The nanobody covers a patch made mostly of loops on a xylose isomerase-like TIM barrel domain-containing protein from Bacillota, where aromatic and other nonpolar side chains lie among charged ones. Every structure here is computed, and every outcome is inferred from those models rather than measured.

Target: MKYSLCADIMFVAVGEKGPIWPDTDGIIEAMKLAKKNGLTGIEMFGLEGRDLERIAAASRELGIEIRACVSAGAALLGNPDKTEELVSLFEQSVPKAKQIGCSNLILNAEEYARNLSSDEVIKVMEDALKRLAVIAEKEDVTILVEPVTGGFFTSSKQAFGLIEKVGSKNVKLLYDIFHFQNIEGQITETIKKNLNLIGDIHGAGAPMRAELTVGELDYAFILNTVKELGYEGNFCLEFFTFENRDMKVEASCKVLPA

Starting nanobody: EVQLVESGGGVVQPGGSLRLSCAASGFALGLNFNYWYRQAAGIERELIASIFPQDITNYVDSVKGRFTISRDNSENTMYLQMNSLRAEDTGLYYCATLRVIGGSFEEVWGQGTLVTVSS

In silico complex, binder last:
Amino acid sequence: MKYSLCADIMFVAVGEKGPIWPDTDGIIEAMKLAKKNGLTGIEMFGLEGRDLERIAAASRELGIEIRACVSAGAALLGNPDKTEELVSLFEQSVPKAKQIGCSNLILNAEEYARNLSSDEVIKVMEDALKRLAVIAEKEDVTILVEPVTGGFFTSSKQAFGLIEKVGSKNVKLLYDIFHFQNIEGQITETIKKNLNLIGDIHGAGAPMRAELTVGELDYAFILNTVKELGYEGNFCLEFFTFENRDMKVEASCKVLPA
Amino acid sequence: EVQLVESGGGVVQPGGSLRLSCAASGFALGLNFNYWYRQAAGIERELIASIFPQDITNYVDSVKGRFTISRDNSENTMYLQMNSLRAEDTGLYYCATLRVIGGSFEEVWGQGTLVTVSS
Repeated sequence: MKYSLCADIMFVAVGEKGPIWPDTDGIIEAMKLAKKNGLTGIEMFGLEGRDLERIAAASRELGIEIRACVSAGAALLGNPDKTEELVSLFEQSVPKAKQIGCSNLILNAEEYARNLSSDEVIKVMEDALKRLAVIAEKEDVTILVEPVTGGFFTSSKQAFGLIEKVGSKNVKLLYDIFHFQNIEGQITETIKKNLNLIGDIHGAGAPMRAELTVGELDYAFILNTVKELGYEGNFCLEFFTFENRDMKVEASCKVLPA
Repeated sequence: EVQLVESGGGVVQPGGSLRLSCAASGFALGLNFNYWYRQAAGIERELIASIFPQDITNYVDSVKGRFTISRDNSENTMYLQMNSLRAEDTGLYYCATLRVIGGSFEEVWGQGTLVTVSS
């Protein structure tokens, strides 16, 4: 199992008028924090407004991989009026992701068509993902579909069912433990049943989206179970720090199995 | 439907109290950046309080110590408890959320609820 941290969520600061996301320097600081804690990668949100050459150079120098990033247009999955825009933005995102050595691109469907039935939205997503899968296969990248709290997906059965309908080795589910705890629970059983469809795993303490040592989830048990199932993929720390980031990251890394 | 709905406004005497509510649908308040604003007649909308993930709160000086922002994640509702109300607190009170969506931001605003402080 490989370990990473999410640079964006873990380095976002509280500004007077809203969140202040990390710039290029903040992304590089996230790589340094990952290295300090024995992690081998980071994940990012968007690539716009960031110096990709500097990020790629820092990644090589520090030996820290950019393991996933959010595709431009990621929220548009499940919006039939925006499918062409999504395809175009994904196509533009792929070369930028590759420039920083990243082969996993995240979609999350937060702007799905709320006036359509669940079955209709699933069909929209399936058709879009089949088109994106052609691009992903050609470019040797993976699409990670991430169900999120309050989003379209209300069960793991629905989410993994979609991945099976698409039927591409380049389309996998991002299993965010924090979000799935909010959606339905049953974390280790769900991972066990669907292990071959999972392309990435995220974690945070629930319900506050805090470090792994806080809240109602036993991450030592969960992650040891995932390791024993033979999962060799990525696990990413994805929680708000706001203050005491170094301590919270260090404490959470001590929970991770060797 | 993505929306915010305020309630709890009304008429109150100086020194009195009111509690405003803001119910959210279509997204989770606890995972986003939430605010109360107010607007007095002829004045620009003023930020007065915020509540962010992990219950991090902020207040402008004019309401600090008198107003308390809070959130109940199980009800997906945030509140503004207003104590020791003054005439200058009169105005239309809005809740707002800044949602992070696919690498961008979406502002969601309520309709406003009127608070009148008069003797």

Numbering is sequential along each chain, not by an antibody scheme. Each step is compared with the parent, the best design so far.

The first mutation is G30R, at a CDR1 glycine with no consistent target contact. It is predicted to be harmless, but is not kept. The arginine hydrogen-bonds to the target's N182 and P207 backbone, perhaps only repaying the cost of immobilizing a long side chain.

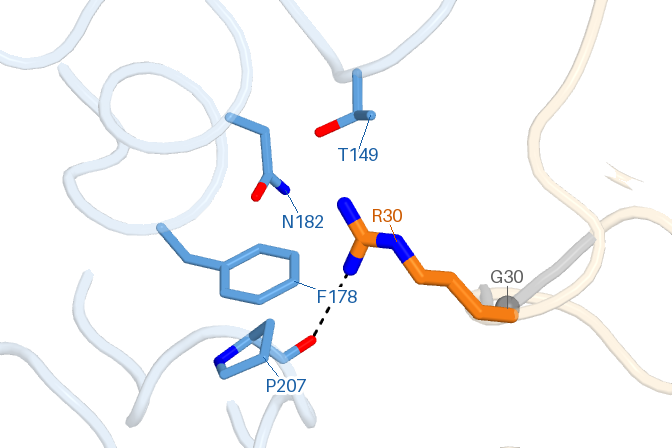
G30R beside target N182 and P207, with the old residue gray, the new one orange and target residues blue. In every panel, a dashed line is a polar contact in that particular model; the description keeps to bonds found in a majority of the models.

Next, I56F enlarges a CDR2 residue that rests against target F242. The ranking is essentially unchanged, and isoleucine stays. The ring gives up F242 and just grazes target E243, suggesting some tolerance here.

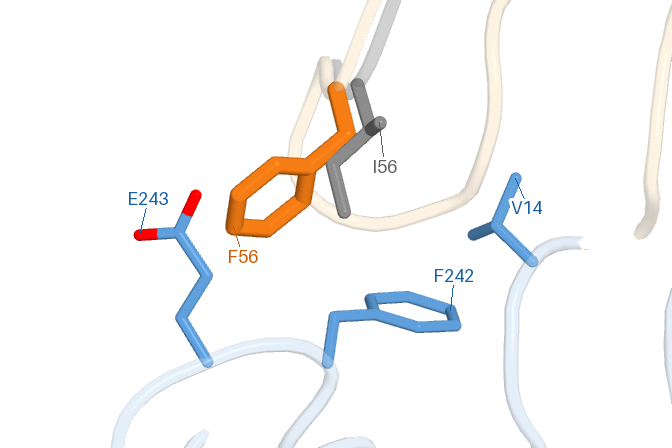
I56F with target F242 and E243.

Q54V replaces a CDR2 glutamine that touches target M208, A210 and F242 and hydrogen-bonds to the backbones of R209 and F240. Predicted affinity is lower. Valine contacts F240 and F242, but its side chain cannot form hydrogen bonds, which probably accounts for the loss.

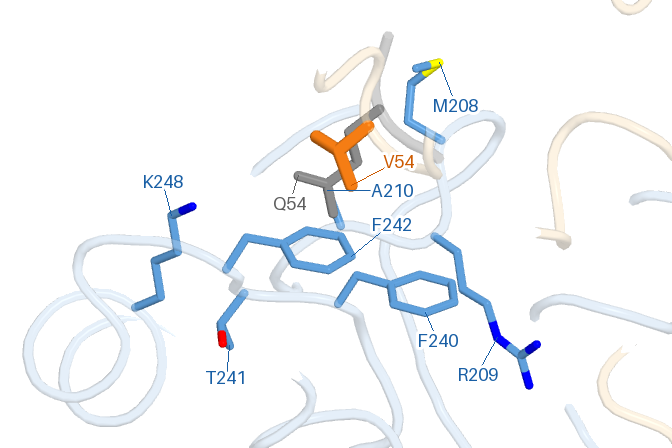
Q54V among target M208, R209, A210, F240 and F242.

In CDR3, S104K changes a serine that has no stable partner on the target. This is a predicted gain and becomes the parent. The lysine only brushes target W21, but the backbone of neighboring binder G103 now hydrogen-bonds to that tryptophan. The benefit may lie in how the loop sits more than in the charge.

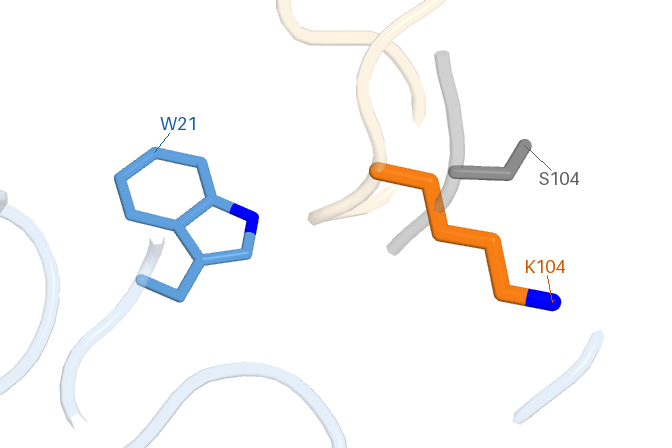
S104K beside target W21.

F33Y adds a hydroxyl to a CDR1 ring nestled against target P19, F240 and F242. The mutation is predicted to be harmful. Tyrosine retains only P19, possibly because a polar tip is poorly accommodated beside the two phenylalanines.

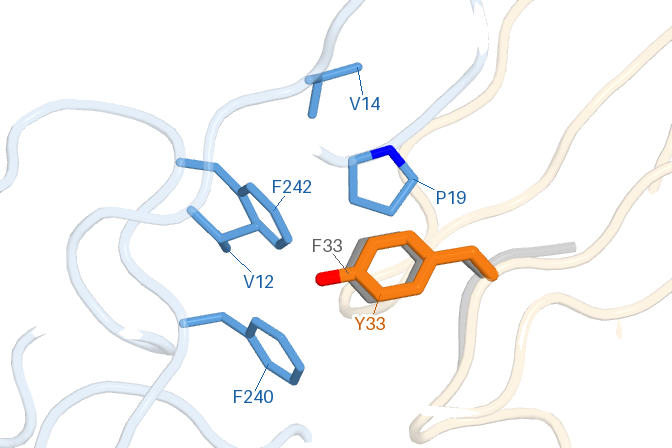
F33Y with target P19, F240 and F242.

F33I swaps the same ring, with the same partners, for a branched aliphatic side chain. It ranks lower than the parent. Again only P19 remains, and despite new contacts elsewhere, binder G103 loses its bond to target W21. Hydrophobicity alone seems insufficient without phenylalanine's reach and flat shape.

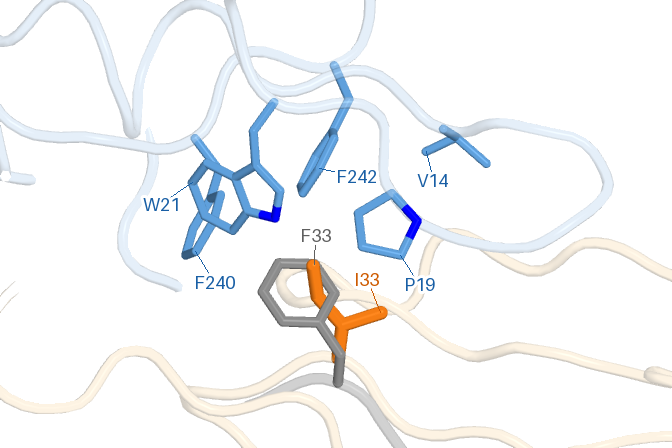
F33I with target P19, W21, F240 and F242.

D55P/F105L alters a CDR2 aspartate that skims target M208 and a CDR3 phenylalanine lying against target P19 and W21. The result is a large predicted loss. Proline makes no lasting contact and leucine scarcely reaches W21, while binder Q54 loses M208 and G103 loses its hydrogen bond. Proline may distort CDR2, or the missing ring may unseat CDR3; this step cannot separate the two.

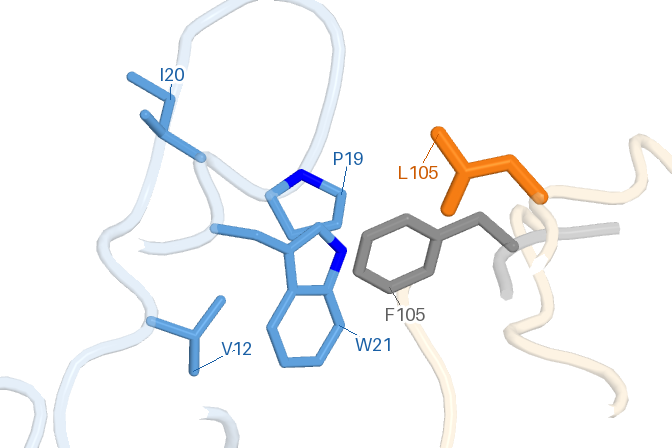
F105L beside target P19 and W21.

V100I adds one carbon to a CDR3 side chain that leans on target W21. It is predicted to be helpful and is carried forward. Isoleucine has the same partner, so the contacts do not explain the gain, though it may fill the space beside the tryptophan better.

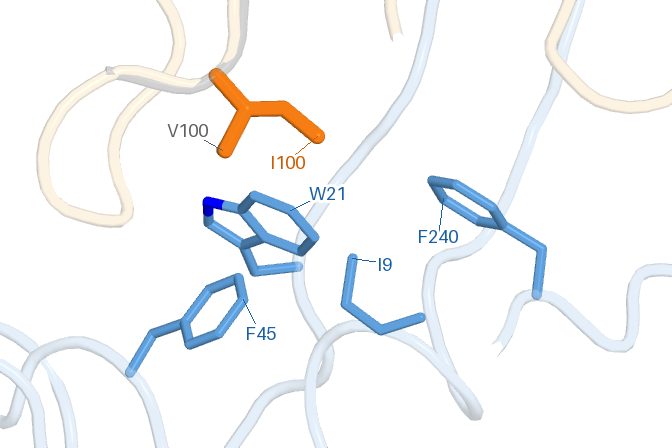
V100I among target I9, W21, F45 and F240.

R99N/G102H changes two CDR3 residues. The arginine forms a salt bridge with target E111 while lying near the like-charged R114, and the glycine backbone hydrogen-bonds to target E110. Predicted affinity is far lower. Asparagine finds no regular partner, whereas histidine keeps the backbone bond and meets target A75. The lost salt bridge could be responsible, as could a side chain where the loop needs glycine's flexibility.

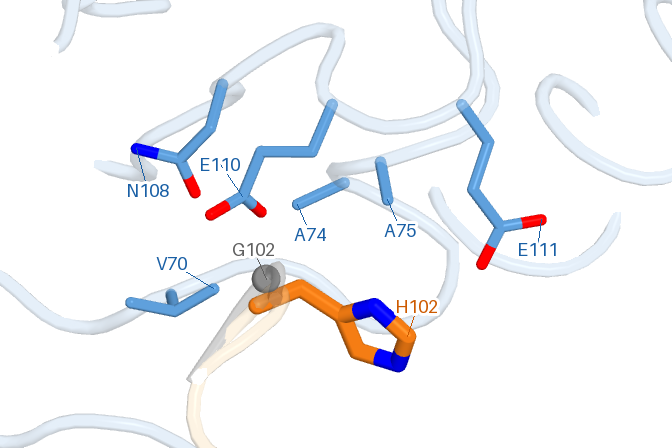
G102H with target A75, E110 and E111.

F52V/L98Y shrinks a CDR2 residue touching target V14 and enlarges a CDR3 residue touching target P19. The pair ranks higher, and both mutations join the parent. Valine keeps V14 and adds F242, while tyrosine lies along target G18 and P19 and hydrogen-bonds to the K17 backbone. Binder Y35 also gains P19 and a bond to the target's G15 backbone. Near target R114, binder G26 loses a hydrogen bond and R99 loses its like-charge encounter. A closer fit to the loop around P19 plausibly helps, but neither mutation can be credited alone.

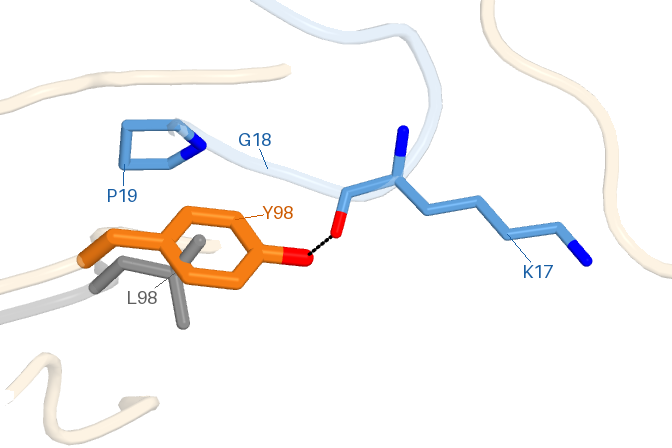
L98Y alongside target K17, G18 and P19.

Q54N/I56V shortens two CDR2 side chains: the glutamine that touches target M208 and A210 and bonds to the R209 and F240 backbones, and the isoleucine against F242. The pair is predicted to be harmless, and the parent stands. Asparagine keeps A210 and bonds to the M208 backbone instead, while valine retains F242. Set beside Q54V, this suggests that an amide able to reach the target backbone matters more than its exact length.

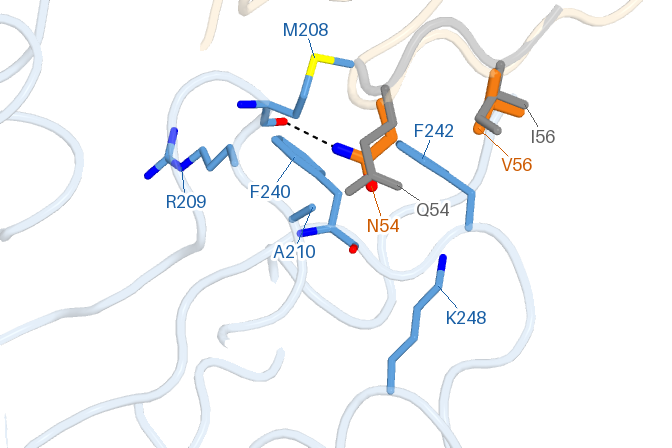
Q54N/I56V with target M208, A210, F240 and F242.

Y35H replaces the CDR1 tyrosine that bonds to the target's G15 backbone and covers G18 and P19. It ranks about level and is not adopted. Histidine loses that bond and only grazes G18 and P19. Binder framework residues Y37 and L47 pick up contacts with target K17, which may compensate.

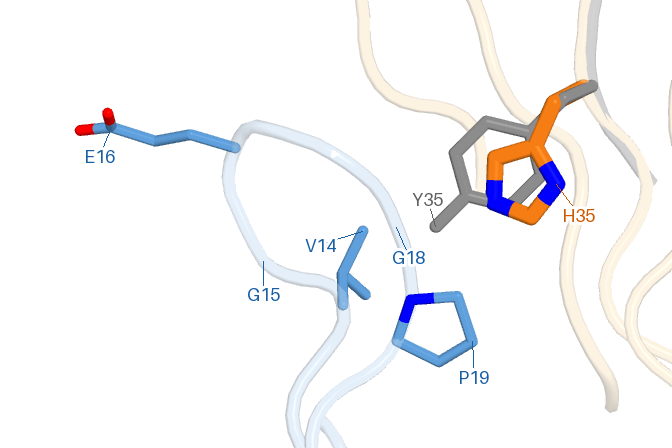
Y35H beside target G15, G18 and P19.

D55L removes the charge from a CDR2 residue resting on target M208. Predicted affinity hardly moves, so aspartate remains. Leucine meets the same methionine, a contact that apparently does not depend on charge.

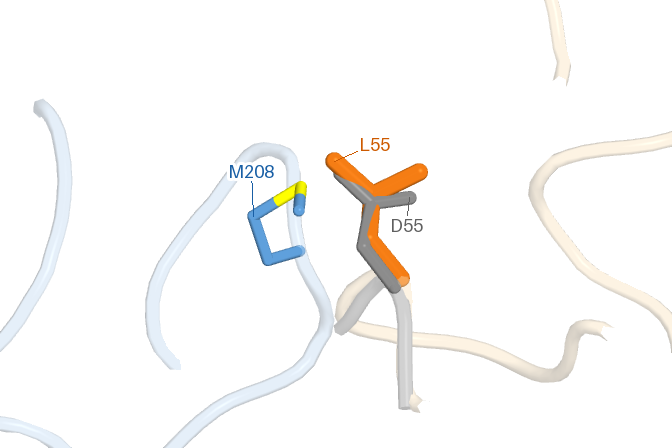
D55L with target M208.

K104E reverses the charge of the CDR3 lysine, which in this parent forms a salt bridge with target E48. The mutation is predicted to be neutral, and lysine is retained. Glutamate loses the bridge and lightly touches target W21, supporting the idea that the earlier gain here owed little to positive charge.

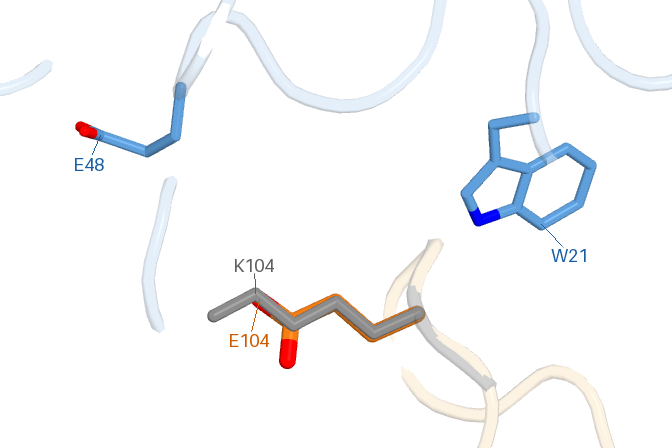
K104E with target W21 and E48.

The best design overall carries F52V/L98Y/V100I/S104K. It ranks far higher than the starting nanobody, and its interface is modelled with confidence.

Final nanobody: EVQLVESGGGVVQPGGSLRLSCAASGFALGLNFNYWYRQAAGIERELIASIVPQDITNYVDSVKGRFTISRDNSENTMYLQMNSLRAEDTGLYYCATYRIIGGKFEEVWGQGTLVTVSS

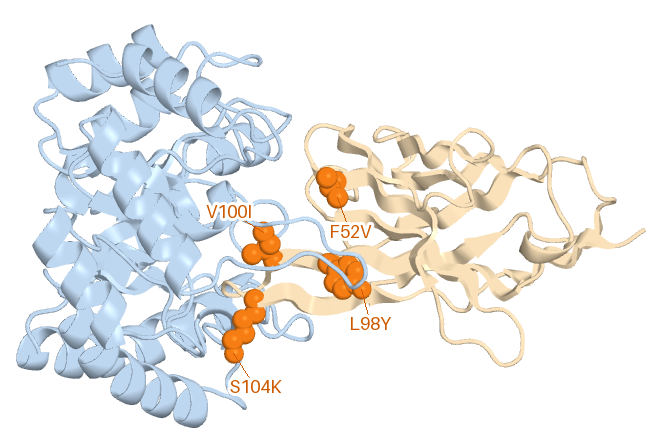
The whole final complex, with the target pale blue, the binder pale orange and the side chains that differ from the start as orange spheres.

For this target, the predictions favor a binder that covers the nonpolar surface of P19, W21, F240 and F242 while hydrogen-bonding to nearby loop backbone. On the nanobody, that means phenylalanine at 33, an amide at 54, isoleucine over valine at 100, and tyrosine at 98 together with valine at 52. Position 104 does better with lysine than serine, although glutamate serves about as well. Positions 30, 35, 55 and 56 each tolerate at least one substitution without a predicted gain.

The models disfavor tyrosine or isoleucine at 33 and valine at 54. The largest predicted losses come from paired mutations, so the cautious course is to keep R99, G102 and the ring of F105, and to avoid proline at 55.